# Substitutions in a nanobody against PleD

The target is the response regulator PleD from Chloroflexota.

Target sequence: MTPISDWRVLVIEDEADSMEVVKELFEHHQVSCWAVGTAEEALAMIAEVQPNLFVVDLALPGMDGWGFLKTIKDDPNTAHIPAVAVTAYHSANVARQAIDAGFRAYFPKPLDTMSFVRELSRMLG

Starting nanobody, numbered sequentially along the chain: QVQLQESGGGLVQPGGSLRLSCTASESILRNSDMGWYRQISGKERELVARIGPDDGGIDYSDSVKGRFTITRDNTKNTVYLQMNSLKRGDTAVYYCNAIHFGPTVVMQIWGQGTQVTVSS

Structure prediction before any mutation:
């Protein structure tokens, strides 16, 4: 079990309001969180941040959330780090695809403020 | 926390049959894709069969089509895999899997696995 104080979450989200929601949720629970707007920025930060969880919007400019997942899973140094998908454009088929691609969990937007961190805690516990 | 428990694995001769069972600790089958994966020694885990909610959307890997049948009993929270005409290449650890469509999160649940060995 990873206690919340040990979480190091790297968030990839290009939409400013969505990014603020996620940052505020983590801040409220005193979770260490770094947020960036592109997958390329996230990849460049991994060595410094040493994340143990990725929160990834599937719809990103440039490299999308699917490409980000493939990149981290193909690298032995990051393949073990869990990633969860977040998206506003959800369907059962997208959720199945996200799980089949290797995301540990899938959260449709808007994120449920009562449950998001709790569900992450269950997943990492 | 939902748990999946497999049973029914064992040793069987080529051409024989086994029936695997997977029971969920909570009533999740109506909101889940239920399935079986297997891990042949030295290989990655692979899909064997999956069945969607309400028995819709049944999918089999090409290697088991016509020989294996997935079914479910929602009242018993149990999914089954009937394995007929077993071959030595079916030897593997078989894992029950659920993709559970919860109200706020969609996630996978894995069982612990049950060994199937096809050998004379």
């Amino acid at each position: 079990m990873t206690p919340i104080s040990d979480w190091r979450v790297l968030v990839i989200e290009d939409e400013a309001d969505s990014m603020e929601v996620v940052k505020e949720l983590f801040e409220h629970h005193q979770v260490s969180c770094w947020a960036v707007g592109t997958a390329e920025e996230a990849l460049a930060m991994i060595a410094e941040v040493q994340p143990n969880l990725f929160v990834v919007d599937l719809a990103l400019p440039g490299m999308d959330g699917w490409g980000f997942l493939k990149t981290i899973k193909d690298d032995p140094n990051t393949a073990h780090i869990p990633a969860v998908a977040v998206t506003a454009y959800h369907s059962a088929n997208v959720a199945r695809q996200a799980i089949d691609a290797g995301f540990r969990a899938y959260f449709p937007k808007p994120l449920d403020t009562m449950s998001f961190v709790r569900e992450l805690s269950r997943m990492l516990g | 926390q939902v748990q999946l428990q497999e049973s029914g694995g064992g040793l069987v001769q080529p051409g024989g049959s086994l029936r695997l069972s997977c029971t969920a600790s909570e009533s999740i089958l109506r909101n889940s894709d239920m399935g079986w994966y297997r891990q042949i020694s030295g290989k990655e885990r692979e899909l064997v069969a999956r069945i969607g909610p309400d028995d819709g959307g049944i999918d089999y890997s090409d290697s088991v089509k016509g020989r294996f049948t997935i079914t479910r009993d929602n009242t018993k929270n149990t999914v089954y895999l009937q394995m007929n005409s077993l071959k030595r290449g079916d030897t593997a650890v078989y894992y029950c899997n659920a993709i559970h469509f919860g109200p706020t999160v969609v996630m996978q649940i894995w069982g612990q696995g049950t060994q199937v060995t096809v050998s004379s």

All structures and binding changes here come from computational predictions rather than measurements.

## I99N

What happens when asparagine replaces isoleucine in the binder's CDR3?

Result: The modelled interface deteriorates sharply. Binder I99 rests against the target's own I99, whereas the variant cannot be placed reliably. A polar amide probably suits this hydrophobic contact poorly. The starting design remains the template, the best design so far.

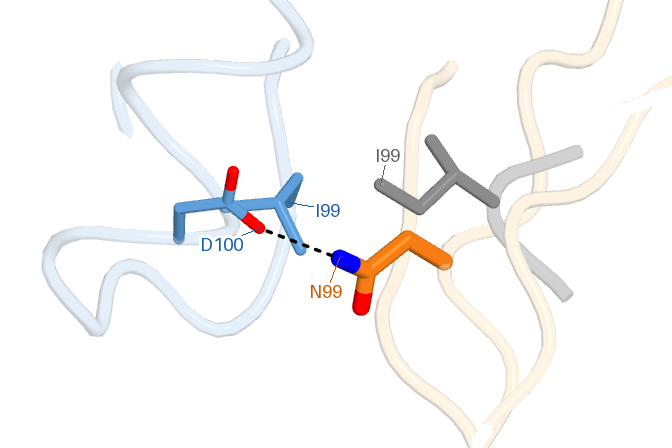
I99N beside target I99 and D100, with the old side chain gray, the new one orange and target residues blue. Here and below, any dashes link polar atoms that lie close in one sampled model; the discussion ignores those that don't recur across predictions.

## D54S

How does serine compare with aspartate in CDR2?

Result: Computed binding is essentially unchanged, and the template stays. Neither residue touches the target consistently. Elsewhere, binder T104 loses its hydrogen bond to target S115 at no apparent cost.

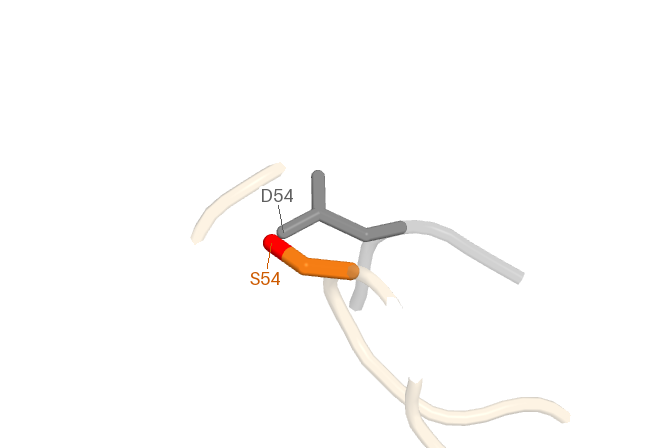
D54S, with no target residue near enough to draw.

## L29F

What does an aromatic ring do in CDR1?

Result: The variant comes out ahead in the prediction and becomes the template. Neither leucine nor phenylalanine makes lasting contact with the target, so the contacts leave the gain unexplained.

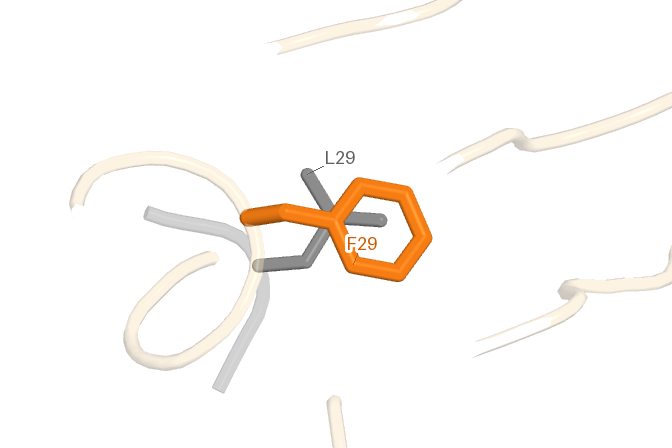
L29F, with no target residue in drawing range.

## D33N

What follows when aspartate in CDR1 becomes a neutral amide?

Result: Computed binding goes down steeply. Binder D33 lies against target R96 and forms a salt bridge with it, while N33 only grazes it. Binder F101 also loses contact with R96, as binder I99 and the like-charged R50 gain it. The missing negative charge is the likely cause of the loss.

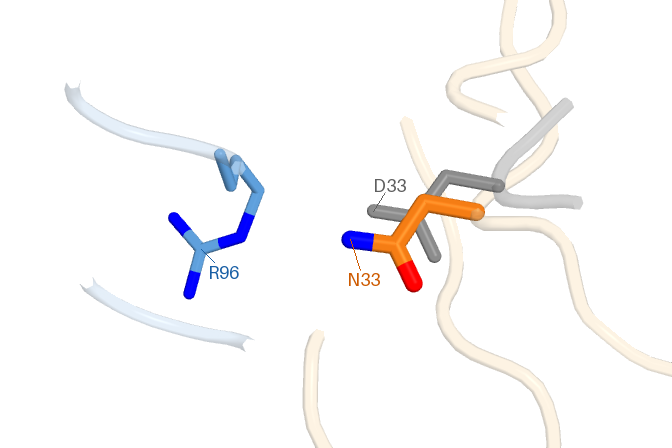
D33N beside target R96.

## G52R

How does arginine fare in place of a CDR2 glycine?

Result: The modelled interface improves, making L29F/G52R the template. Glycine has no stable target contact, but R52 lies against target R96. The added packing may outweigh the repulsion between their positive charges.

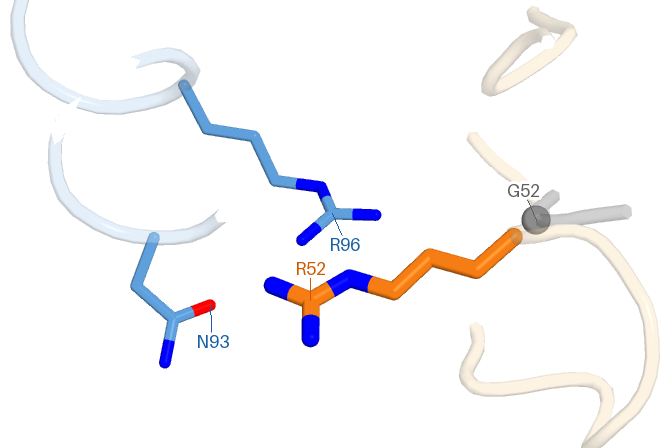
G52R with target N93 and R96.

## F101Y

What comes of adding a hydroxyl to this CDR3 ring?

Result: The variant falls behind in the prediction. Binder F101 contacts target A92 and R96, while Y101 contacts A92 and A95 and hydrogen-bonds to R96. Binder D33 stops packing against R96, and the positive binder R50 moves up against it. The new bond may not repay the cost of taking a hydroxyl out of water.

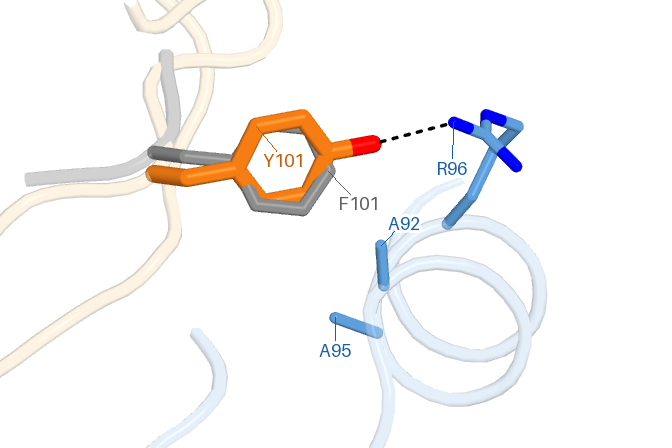
F101Y with target A92, A95 and R96.

## Q108M

How does methionine compare with glutamine in CDR3?

Result: Computed binding goes down. Both side chains lean on target I99, so the contacts offer no clear explanation. A hydrophobic neighbour does not guarantee that a more hydrophobic substitution helps.

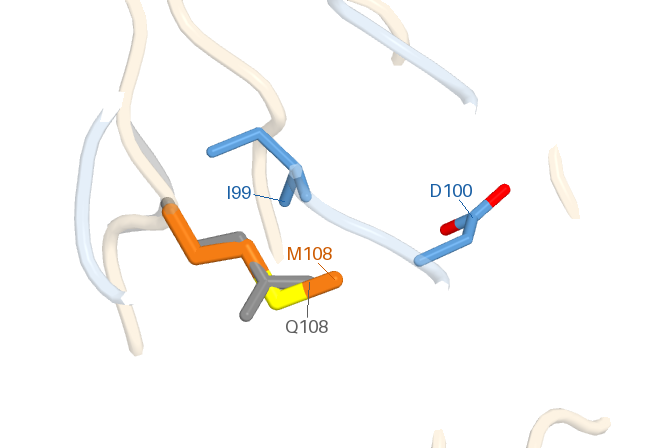
Q108M with target I99 and D100.

## M107L

What if a CDR3 methionine becomes the branched leucine?

Result: The prediction is about level, and the template keeps methionine. Binder M107 reaches target A105 and M123, while leucine retains only A105. This suggests that the M123 contact contributes little.

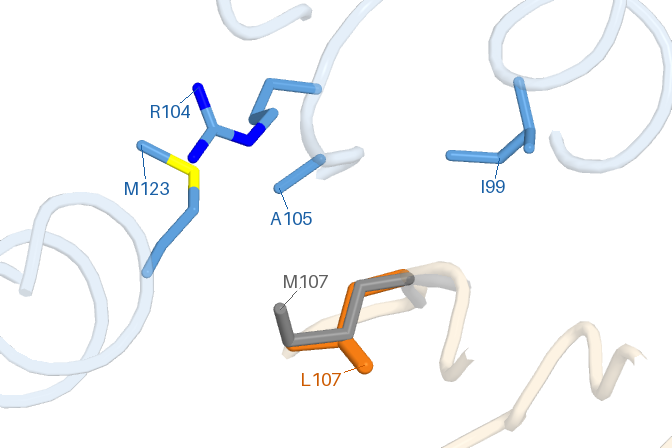
M107L with target I99, R104, A105 and M123.

## D33N on L29F/G52R

How does this CDR1 substitution fare now that the binder carries R52?

Result: The predicted loss is again large. The template's D33 forms a salt bridge with target R96, while the variant has no dependable binding arrangement. Both tests point to a need for the charge, since asparagine keeps nearly the same shape.

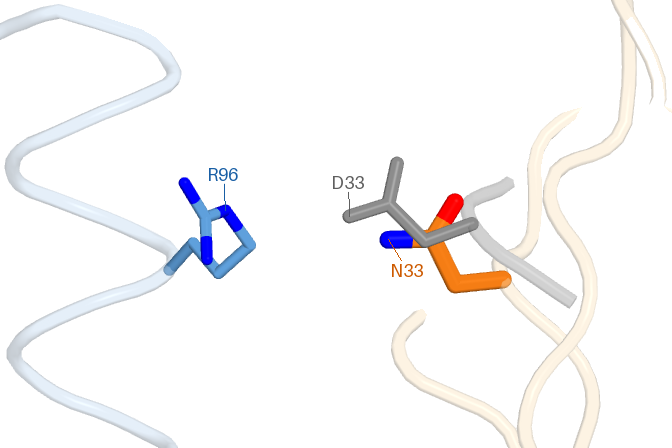
D33N next to target R96.

## V106T

What happens when a CDR3 valine trades a methyl for a hydroxyl?

Result: Computed binding holds roughly steady, and the template is unchanged. Both residues sit against target A95 and Y106 and make a backbone-to-backbone hydrogen bond with Y106. Threonine's similar size and branching probably preserve the fit.

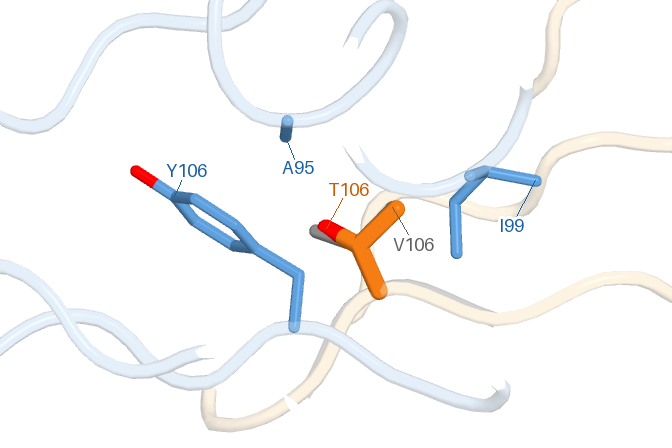
V106T with target A95, I99 and Y106.

## R50G

What is the effect of removing this CDR2 side chain?

Result: The variant comes out far behind in the prediction. Binder R50 forms a salt bridge with D100 on a target helix, whereas glycine makes no sustained contact. Losing that charge pair probably accounts for the drop.

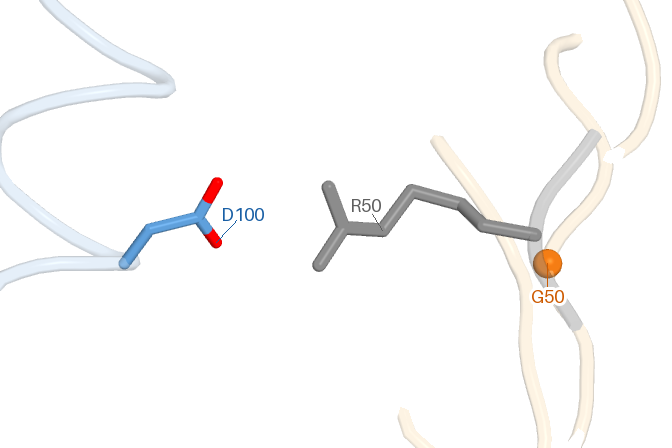
R50G beside target D100.

## V106F

How does phenylalanine fare in place of this CDR3 valine?

Result: The modelled interface deteriorates greatly. The packing against target A95 and Y106 persists, as does the backbone hydrogen bond, so the contacts alone do not explain it. Since threonine is tolerated, the ring may simply be too bulky.

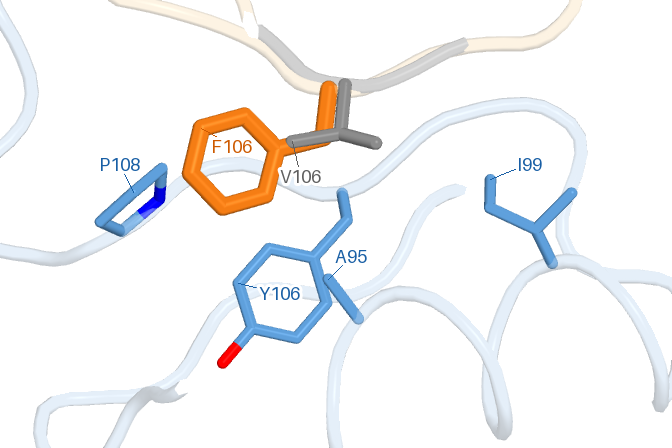
V106F with target A95, I99, Y106 and P108.

## I99S

What does serine do in place of isoleucine in CDR3?

Result: Computed binding drops heavily. Where the binder's isoleucine meets target I99, serine leaves the nanobody without a trustworthy placement. Together with I99N, this suggests a need for a substantial nonpolar side chain.

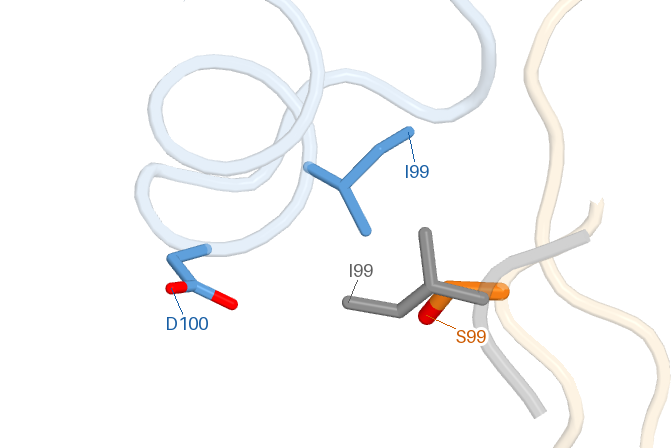
I99S with target I99 and D100.

## R50N

What if asparagine takes this CDR2 position?

Result: A large predicted loss follows. The salt bridge to target D100 disappears, and N50 finds no regular partner on the target. As with glycine, the likely problem is a lack of arginine's reach and charge.

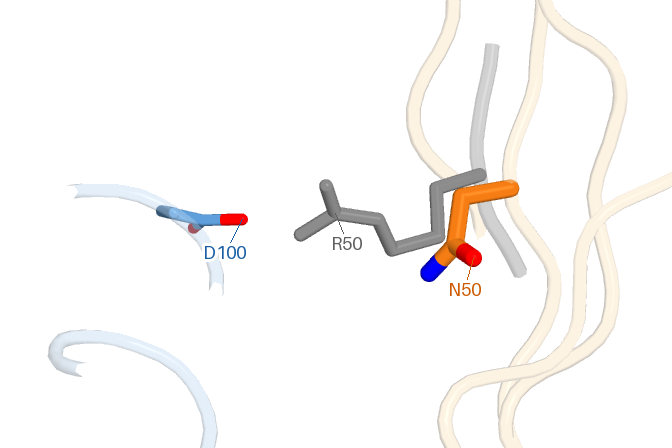
R50N beside target D100.

## V105G

What happens when this CDR3 valine becomes glycine?

Result: The modelled interface deteriorates severely. Binder V105 nestles against target F107 and E119, while glycine merely brushes target Y106, F107 and P108. Lost packing, perhaps with a more flexible loop, could explain the decline.

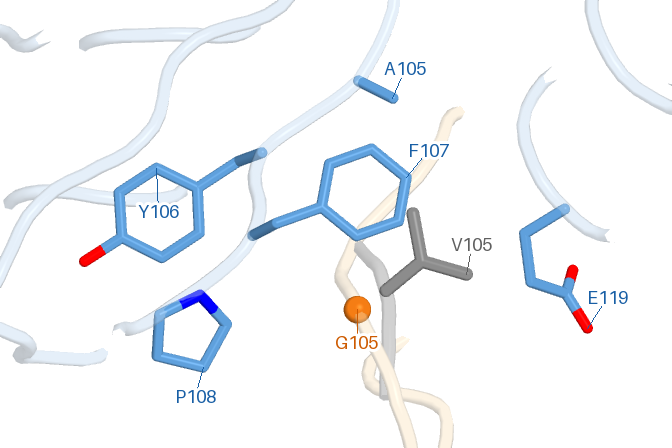
V105G with target A105, Y106, F107, P108 and E119.

## P53V

How does valine compare with proline in CDR2?

Result: Computed binding goes up, and the substitution joins the template. Proline has no persistent target contact, and valine only skims target R96. Nearby, binder D54 gains contact with target A92 and binder R50 with the like-charged R96, while binder D33 and F101 stop packing against R96. The benefit may be indirect, with removal of proline's ring letting the loop resettle.

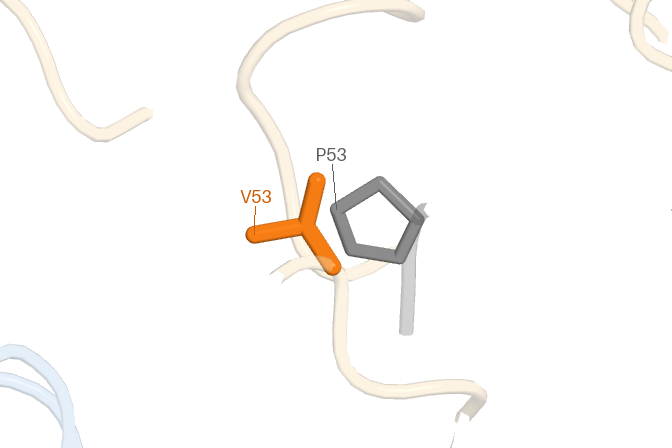
P53V, with no target residue close enough to show.

## L29F/G52R/P53V

The best design overall carries these three substitutions. It comes out far ahead of the start in the prediction, with a confidently modelled interface.

Final sequence: QVQLQESGGGLVQPGGSLRLSCTASESIFRNSDMGWYRQISGKERELVARIRVDDGGIDYSDSVKGRFTITRDNTKNTVYLQMNSLKRGDTAVYYCNAIHFGPTVVMQIWGQGTQVTVSS

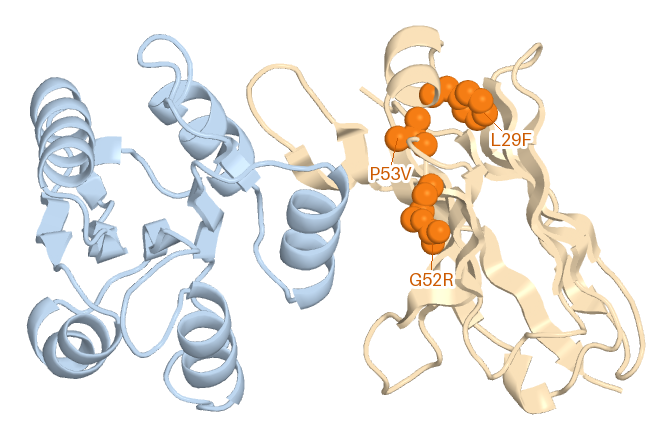
The whole final complex, with the target pale blue, the binder pale orange and the L29F/G52R/P53V side chains as orange spheres.

What does this target want from a binder?

The predictions favor complementary charges along the target helix bearing R96 and D100: an acid at binder position 33 for R96, and arginine at 50 for D100. In the final design, binder D54 also forms a salt bridge with R96, and binder R52 packs alongside that target arginine. Binder F29 and V53 are favored despite little or no direct contact.

In CDR3, the predictions favor hydrophobic side chains at 99, against target I99, and at 105, against target F107 and E119. Binder position 106 suits a small branched residue, valine or threonine, where its backbone pairs with the target strand at Y106. Binder position 107 accepts methionine or leucine.

The binder changes to avoid, by these predictions, are neutralizing D33 or R50, putting a small polar residue at 99, stripping the side chain from 105 and placing a bulky ring at 106. Tyrosine at 101 and methionine at 108 carry smaller but clear predicted costs.